The target is the endoribonuclease L-PSP.

Target sequence: MGDIVDVPGVTTGTSPYPSARRVGDLVFVSGQVSFDDTGHVVGTDVVEQTRHSLTRLDRVLAAAGTTLHDIASATVYLANAGDAPRFNEEWMRWFAAEHRPARATVVADLLDPQLLVEIQAIAVTGRGSTEGKEAE

Starting nanobody, numbered sequentially rather than by an antibody scheme: QVQLQESGGGSVQAGGSLRLSCVASGSISDFYLMDWYRQAPGKQRELVAGINRWGNIIYGDFVKGRFTISRDNAKNTVYLQMDSLKPEDTAVYYCAAIVRDTSGYSGEYWGHGTQVTVSS

Computed backbone of the complex, before any changes:
């Protein structure tokens, strides 16, 4: 069993899925897309939408007591394969090399045709916060 | 609660230099990105330079080594040193940041902009 996390502007108690599920040390974050708090798409290119999606992802991680550095695994859905280079450029700005999550990146139709990217993540509690432990 | 304030804009002749500063204030727990953008009249806003929380830097293609971004973490300040200025660098320059505040909310914040005018 695990804790349900609903983040204002992302999900509510009546949403078909929570913002995240916390199960032991694991945090399973529902796919994040570039929506504003009212469900309208923000950003017109993959870079803007990646930035906004990662900002929303960070809000969910914060509510679950974690950070982006705690992400161990991510799945990324791109609407257009040609966006991969620009997506990767933005992605790399958000992670230190040593904290880069394992990642699958695939092309998929997204539920709203204006969406260009969706990011689903699994984080491990305390991964980033133990960085100073046993460190040289 | 997070606020960004630019300074250092002004008028300069072509070939001159300016140093822009952006001070971030408020209840900030973490910075993810701190960027400079510019927008000239009738043009789309474009990235000039950015620095992430680990000090990795990117520049817009038009910069061509003329500008340097740097950061003073102790002062929550990012700088843009602009050298070899050209008339086409005339624009309003904006500071933007992605931060997590102390309540755990992550958001994108923008300054009001500072005008840079380069005369030939």

All structures and binding outcomes here are computational predictions, and none has been measured.

## Variant 1

Mutating the binder from L to Y at position 33 and E to Q at position 108 leaves predicted binding about unchanged. In CDR1, Y33 keeps leucine's packing against target R93 and W94 and adds hydrogen bonds to target R51 and E90. In CDR3, Q108 rests against target R51. The extra contacts bring no clear benefit, and the starting design remains the parent sequence.

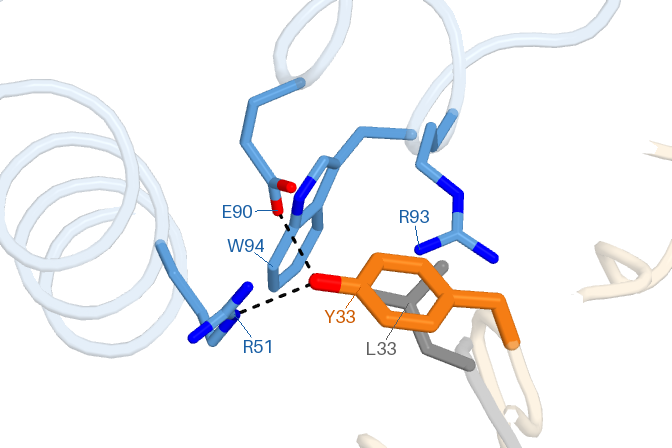
L to Y at position 33 beside target R51, E90, R93 and W94, with the old side chain gray, the new one orange and target residues blue. Each close-up shows one of several predicted models, with close polar atoms joined by dashes; the discussion ignores those that don't recur across predictions.

## Variant 2

S to N at position 106 is predicted to impair binding severely. This CDR3 residue still hydrogen-bonds to target D58, but its backbone bond to target R59 disappears, and binder Y32 loses its hold on D58. The larger amide probably crowds a spot that suits serine.

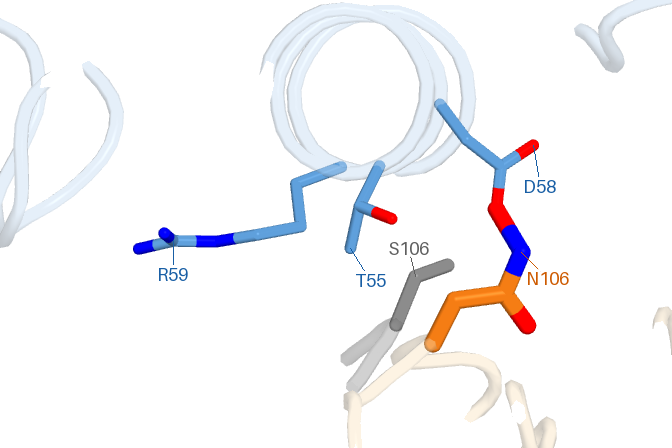
S to N at position 106, with target T55, D58 and R59.

## Variant 3

Y to R at position 32 gives a large predicted loss. The CDR1 tyrosine hydrogen-bonds to target D58 and packs against D58, L68 and W94, whereas arginine offers only a salt bridge to D58. Pairing charges apparently cannot replace a ring on this partly hydrophobic patch.

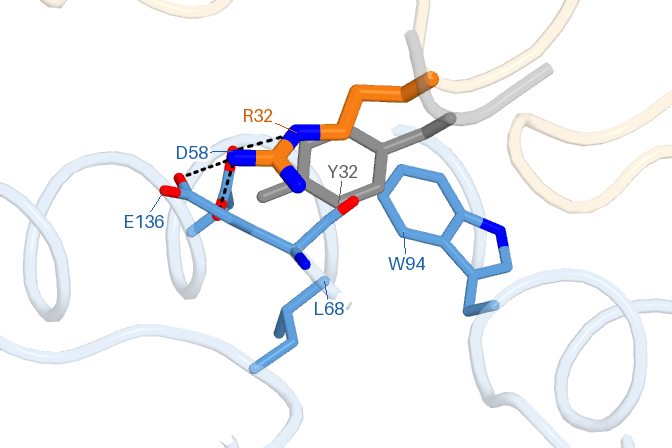
Y to R at position 32, with target D58, L68 and W94.

## Variant 4

G to T at position 107 and E to Y at position 108 are predicted to diminish binding sharply. The original CDR3 residues only graze target T55 and R51. The nanobody now docks differently, with both new residues hydrogen-bonding to target D37, so these contacts belong to another arrangement and do not reinforce the original one.

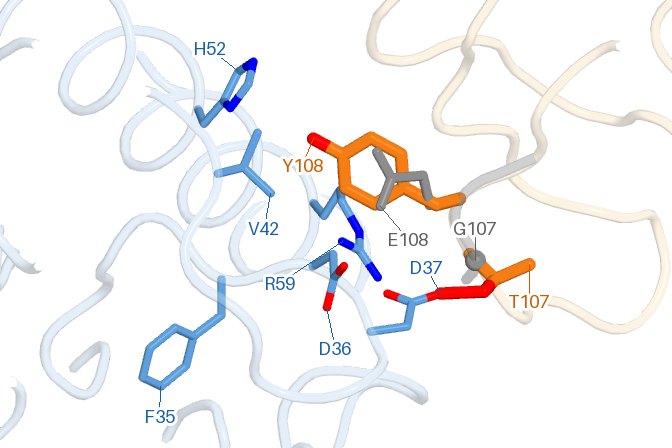
G to T at position 107 and E to Y at position 108 near target D36 and D37, with the old binder laid onto the new pose.

## Variant 5

This variant combines Y to H at position 32, L to A at position 33, G to M at position 50 and S to M at position 106. The predicted loss is large, and no reliable complex emerges. The mutations alter the binder's contacts with target D58, R93 and W94 all at once, so none can be singled out.

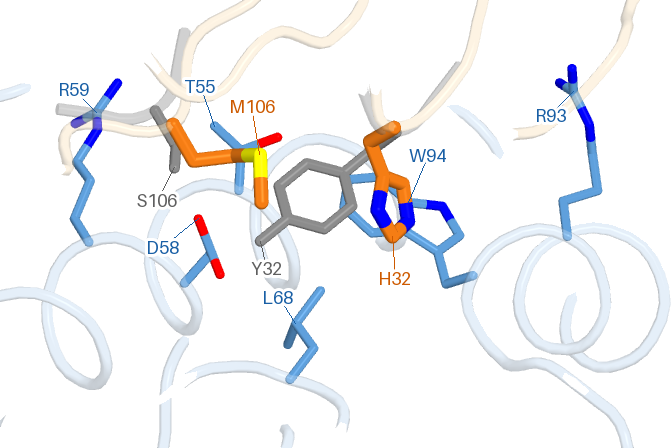
Y to H at position 32 and S to M at position 106, laid onto the earlier pose near target D58, R59 and W94.

## Variant 6

Together, I to L at position 58, I to Y at position 98, Y to W at position 105 and E to D at position 108 are predicted to impair binding. Binder L58 reaches target E89, Y98 hydrogen-bonds to target D58, and D108 forms a salt bridge with target R51. However, the pose shifts, and W105 drops tyrosine's contacts with target R59. Binder R100 also loses its salt bridge to D58, while S106 and Y37 lose hydrogen bonds. The new contacts seem to cost more established ones.

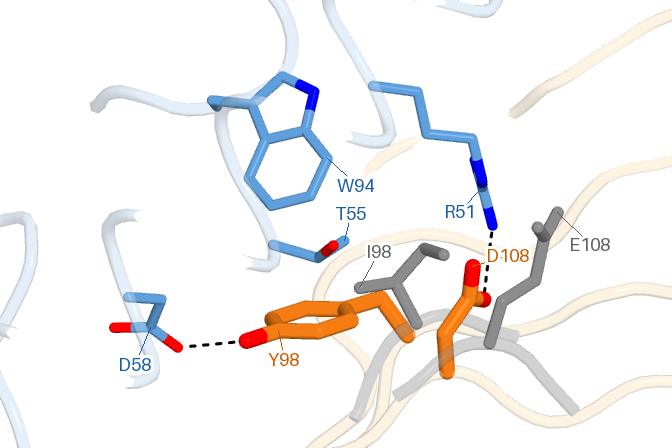
I to Y at position 98 and E to D at position 108, with target R51, T55, D58 and W94.

## Variant 7

With L to A at position 33 and S to F at position 106, predicted binding falls steeply and the binder's placement becomes uncertain. Alanine may leave a gap against target R93 and W94, while phenylalanine lacks the hydroxyl that serine offers target D58. Either could be responsible.

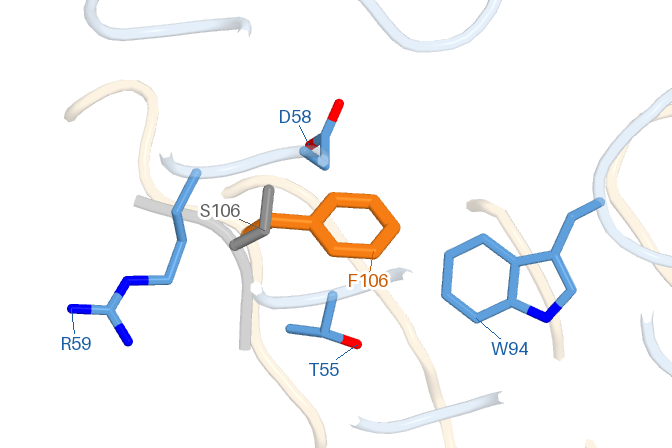
S to F at position 106, with target T55, D58 and R59.

## Variant 8

R to Q at position 53 and R to L at position 100 produce a large predicted loss, with no dependable pose. In the parent sequence, R53 in CDR2 hydrogen-bonds to target H69. R100 in CDR3 forms a salt bridge with target D58 and hydrogen-bonds to the backbone of D58 and T66. A leucine side chain can make none of these bonds, though the pairing leaves the cause open.

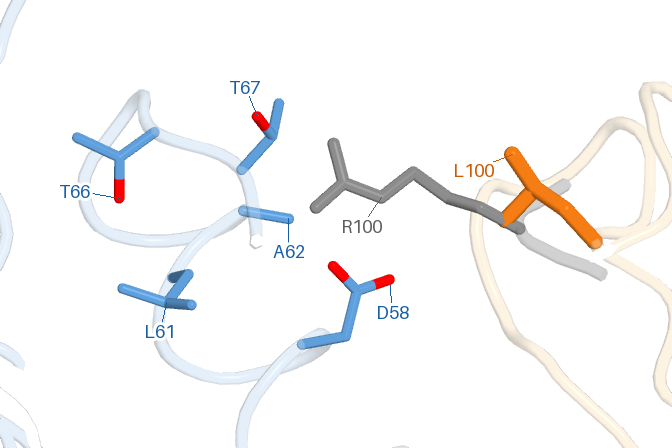
R to L at position 100, with target D58, A62 and T66.

## Variant 9

The mutations L to A at position 33, R to S at position 53, I to K at position 58 and I to V at position 98 are predicted to impair binding greatly. No convincing complex forms. Three side chains shrink, and lysine puts a positive charge where isoleucine lay against target R93. Lost packing and repulsion are both plausible, but cannot be separated.

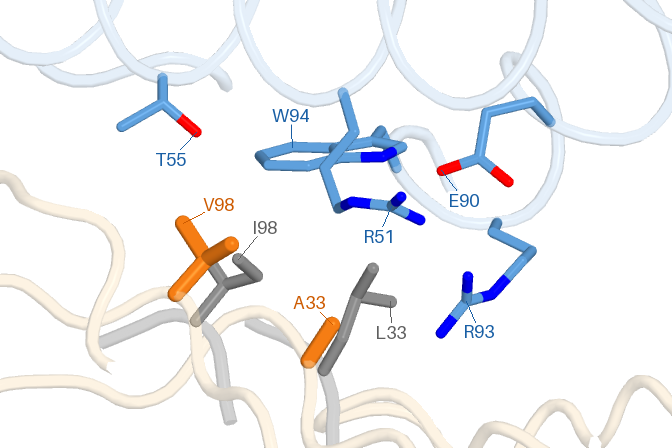
L to A at position 33 and I to V at position 98, with target R51, R93 and W94.

## Variant 10

On its own, L to E at position 33 causes a large predicted loss and leaves the pose unresolved. Glutamate might seem a good partner for target R93, but leucine also covers target W94, and the acidic target E90 is close. This spot probably favors an uncharged side chain that packs well.

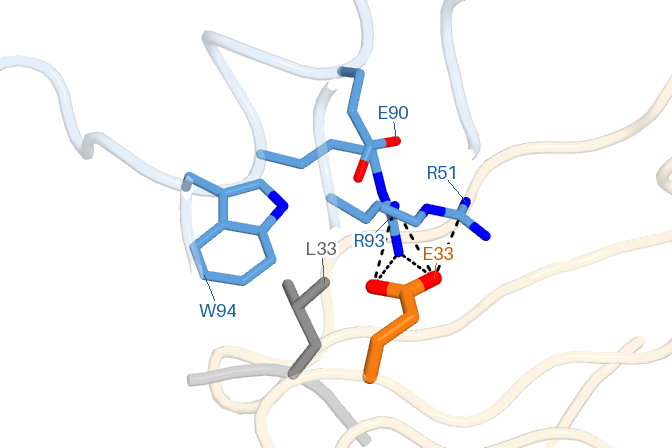
L to E at position 33, with target R51, E90, R93 and W94.

## Variant 11

R to Q at position 53 and W to F at position 54 are predicted to improve binding. Q53 gives up the hydrogen bond to target H69, and F54 keeps tryptophan's packing on target F95 and A96 but loses H69 and W94. The smaller residues may let CDR2 sit more comfortably, though the contacts do not explain the gain. This variant becomes the parent sequence.

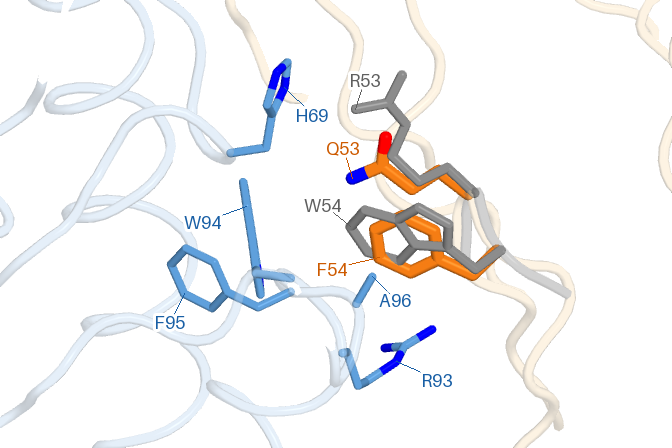
R to Q at position 53 and W to F at position 54, with target H69, W94, F95 and A96.

## Variant 12

R to T at position 100 is predicted to diminish binding drastically, leaving no trustworthy pose. Threonine is uncharged and probably too short to replace arginine's salt bridge to target D58, packing on A62 and bond to the T66 backbone. This single mutation marks R100 as a likely anchor and suggests that its removal also hurt variant 8.

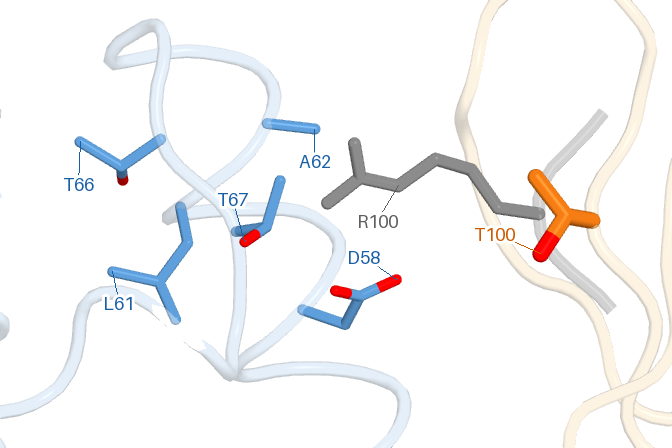
R to T at position 100, with target D58, A62 and T66.

## Variant 13

I to V at position 98 yields a predicted gain. Valine keeps the packing against target R51 and W94 and adds T55. Binder E108 now hydrogen-bonds to target H52, although R100 loses its bond to the target T66 backbone. Trimming one carbon may let CDR3 settle closer to the helix. The mutation, also present in variant 9, joins the parent sequence.

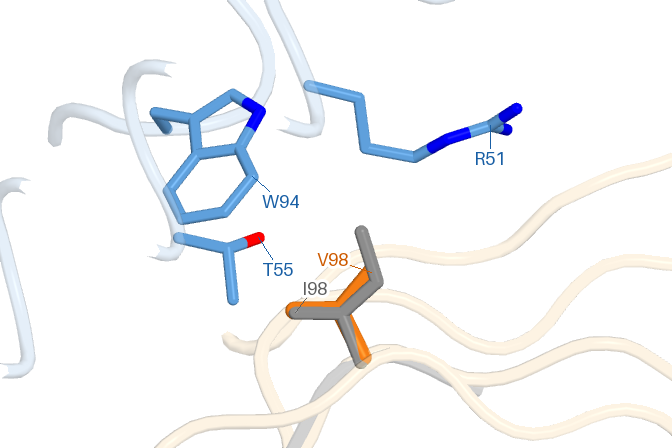
I to V at position 98, with target R51, T55 and W94.

## Variant 14

Combining L to Q at position 33, N to G at position 52, G to L at position 104 and E to L at position 108 is predicted to impair binding heavily. Q33 adds hydrogen bonds to target E90 and R93, while L104 only brushes target A62. Binder G52 loses asparagine's bond to the R93 backbone, and L108 loses glutamate's salt bridge to target R51 and bond to H52. These polar losses may outweigh the additions.

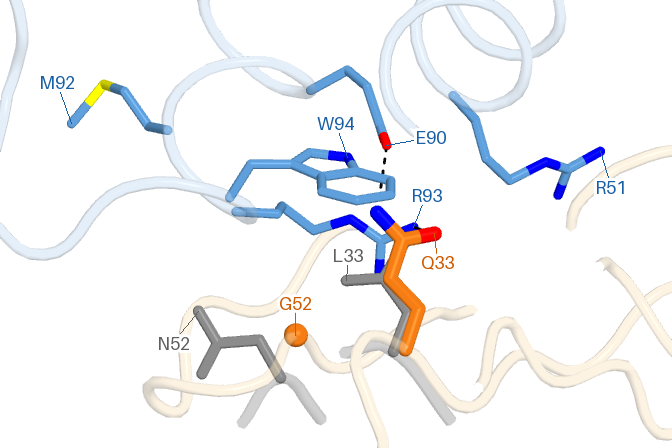
L to Q at position 33 and N to G at position 52, with target R51, E90, R93 and W94.

## Variant 15

Y to F at position 32 and V to I at position 99 make little difference to predicted binding. F32 loses the hydrogen bond to target D58 but still packs against D58, L68 and W94. Position 99 makes no lasting contact either way. Alongside variant 3, this suggests that the ring matters more than its hydroxyl. The parent sequence stays as it is.

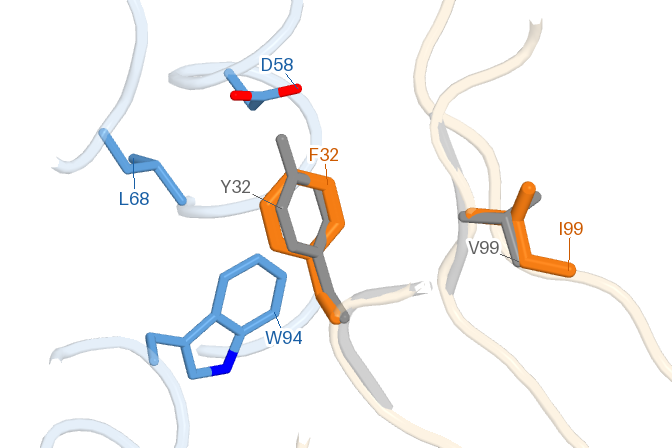
Y to F at position 32 and V to I at position 99, with target D58, L68 and W94.

## Variant 16

D to I at position 30, F to I at position 31, Y to F at position 32 and V to I at position 99 are predicted to boost binding. F32 packs as in variant 15, and binder R100 regains its bond to the target T66 backbone. Comparison with that variant points to positions 30 and 31, at least in this combination. Neither touches the target steadily, so the effect may be indirect, perhaps through the shape of CDR1. All four mutations are kept.

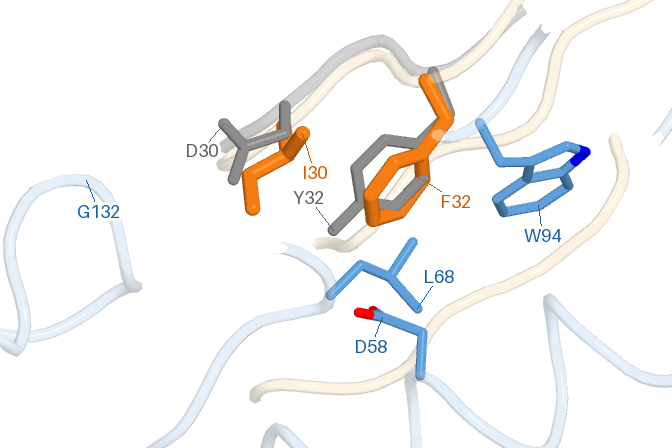
D to I at position 30 and Y to F at position 32, with target D58, L68 and W94.

## What the target favors

Variant 16, which carries forward the mutations of variants 11 and 13, is the best design overall. Its modelled interface is confident, and its predicted binding is far better than the starting design's.

Final sequence: QVQLQESGGGSVQAGGSLRLSCVASGSISIIFLMDWYRQAPGKQRELVAGINQFGNIIYGDFVKGRFTISRDNAKNTVYLQMDSLKPEDTAVYYCAAVIRDTSGYSGEYWGHGTQVTVSS

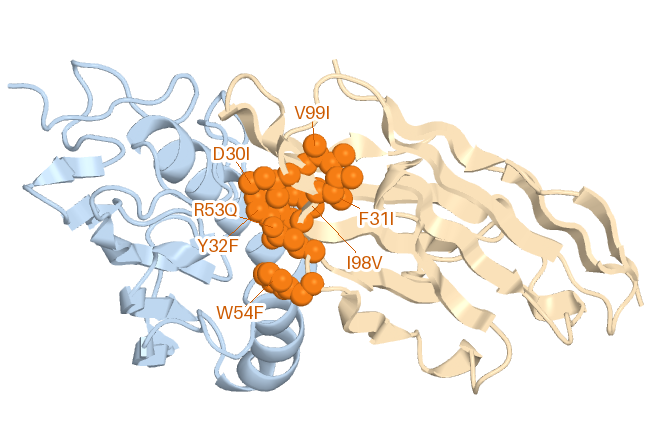
The final complex, with the target pale blue, the binder pale orange and side chains that differ from the start shown as orange spheres.

The predictions favor a polar network around target D58 and R59, built from arginine at binder position 100, a small serine at 106 and tyrosine at 105. Around target W94, they favor an aromatic ring at 32, uncharged packing at 33 and a compact valine at 98. Phenylalanine at 54, introduced with glutamine at 53, covers target H69, F95 and A96. Binder D35, Y37, N52 and E108 supply polar partners for target R51, R93 and H52, though none is tested alone.

The predictions argue against replacing R100, enlarging S106, or putting arginine at 32 or glutamate at 33. Extra hydrogen bonds alone do not assure a predicted gain, and the favored designs preserve the central contacts while adjusting side chains around them.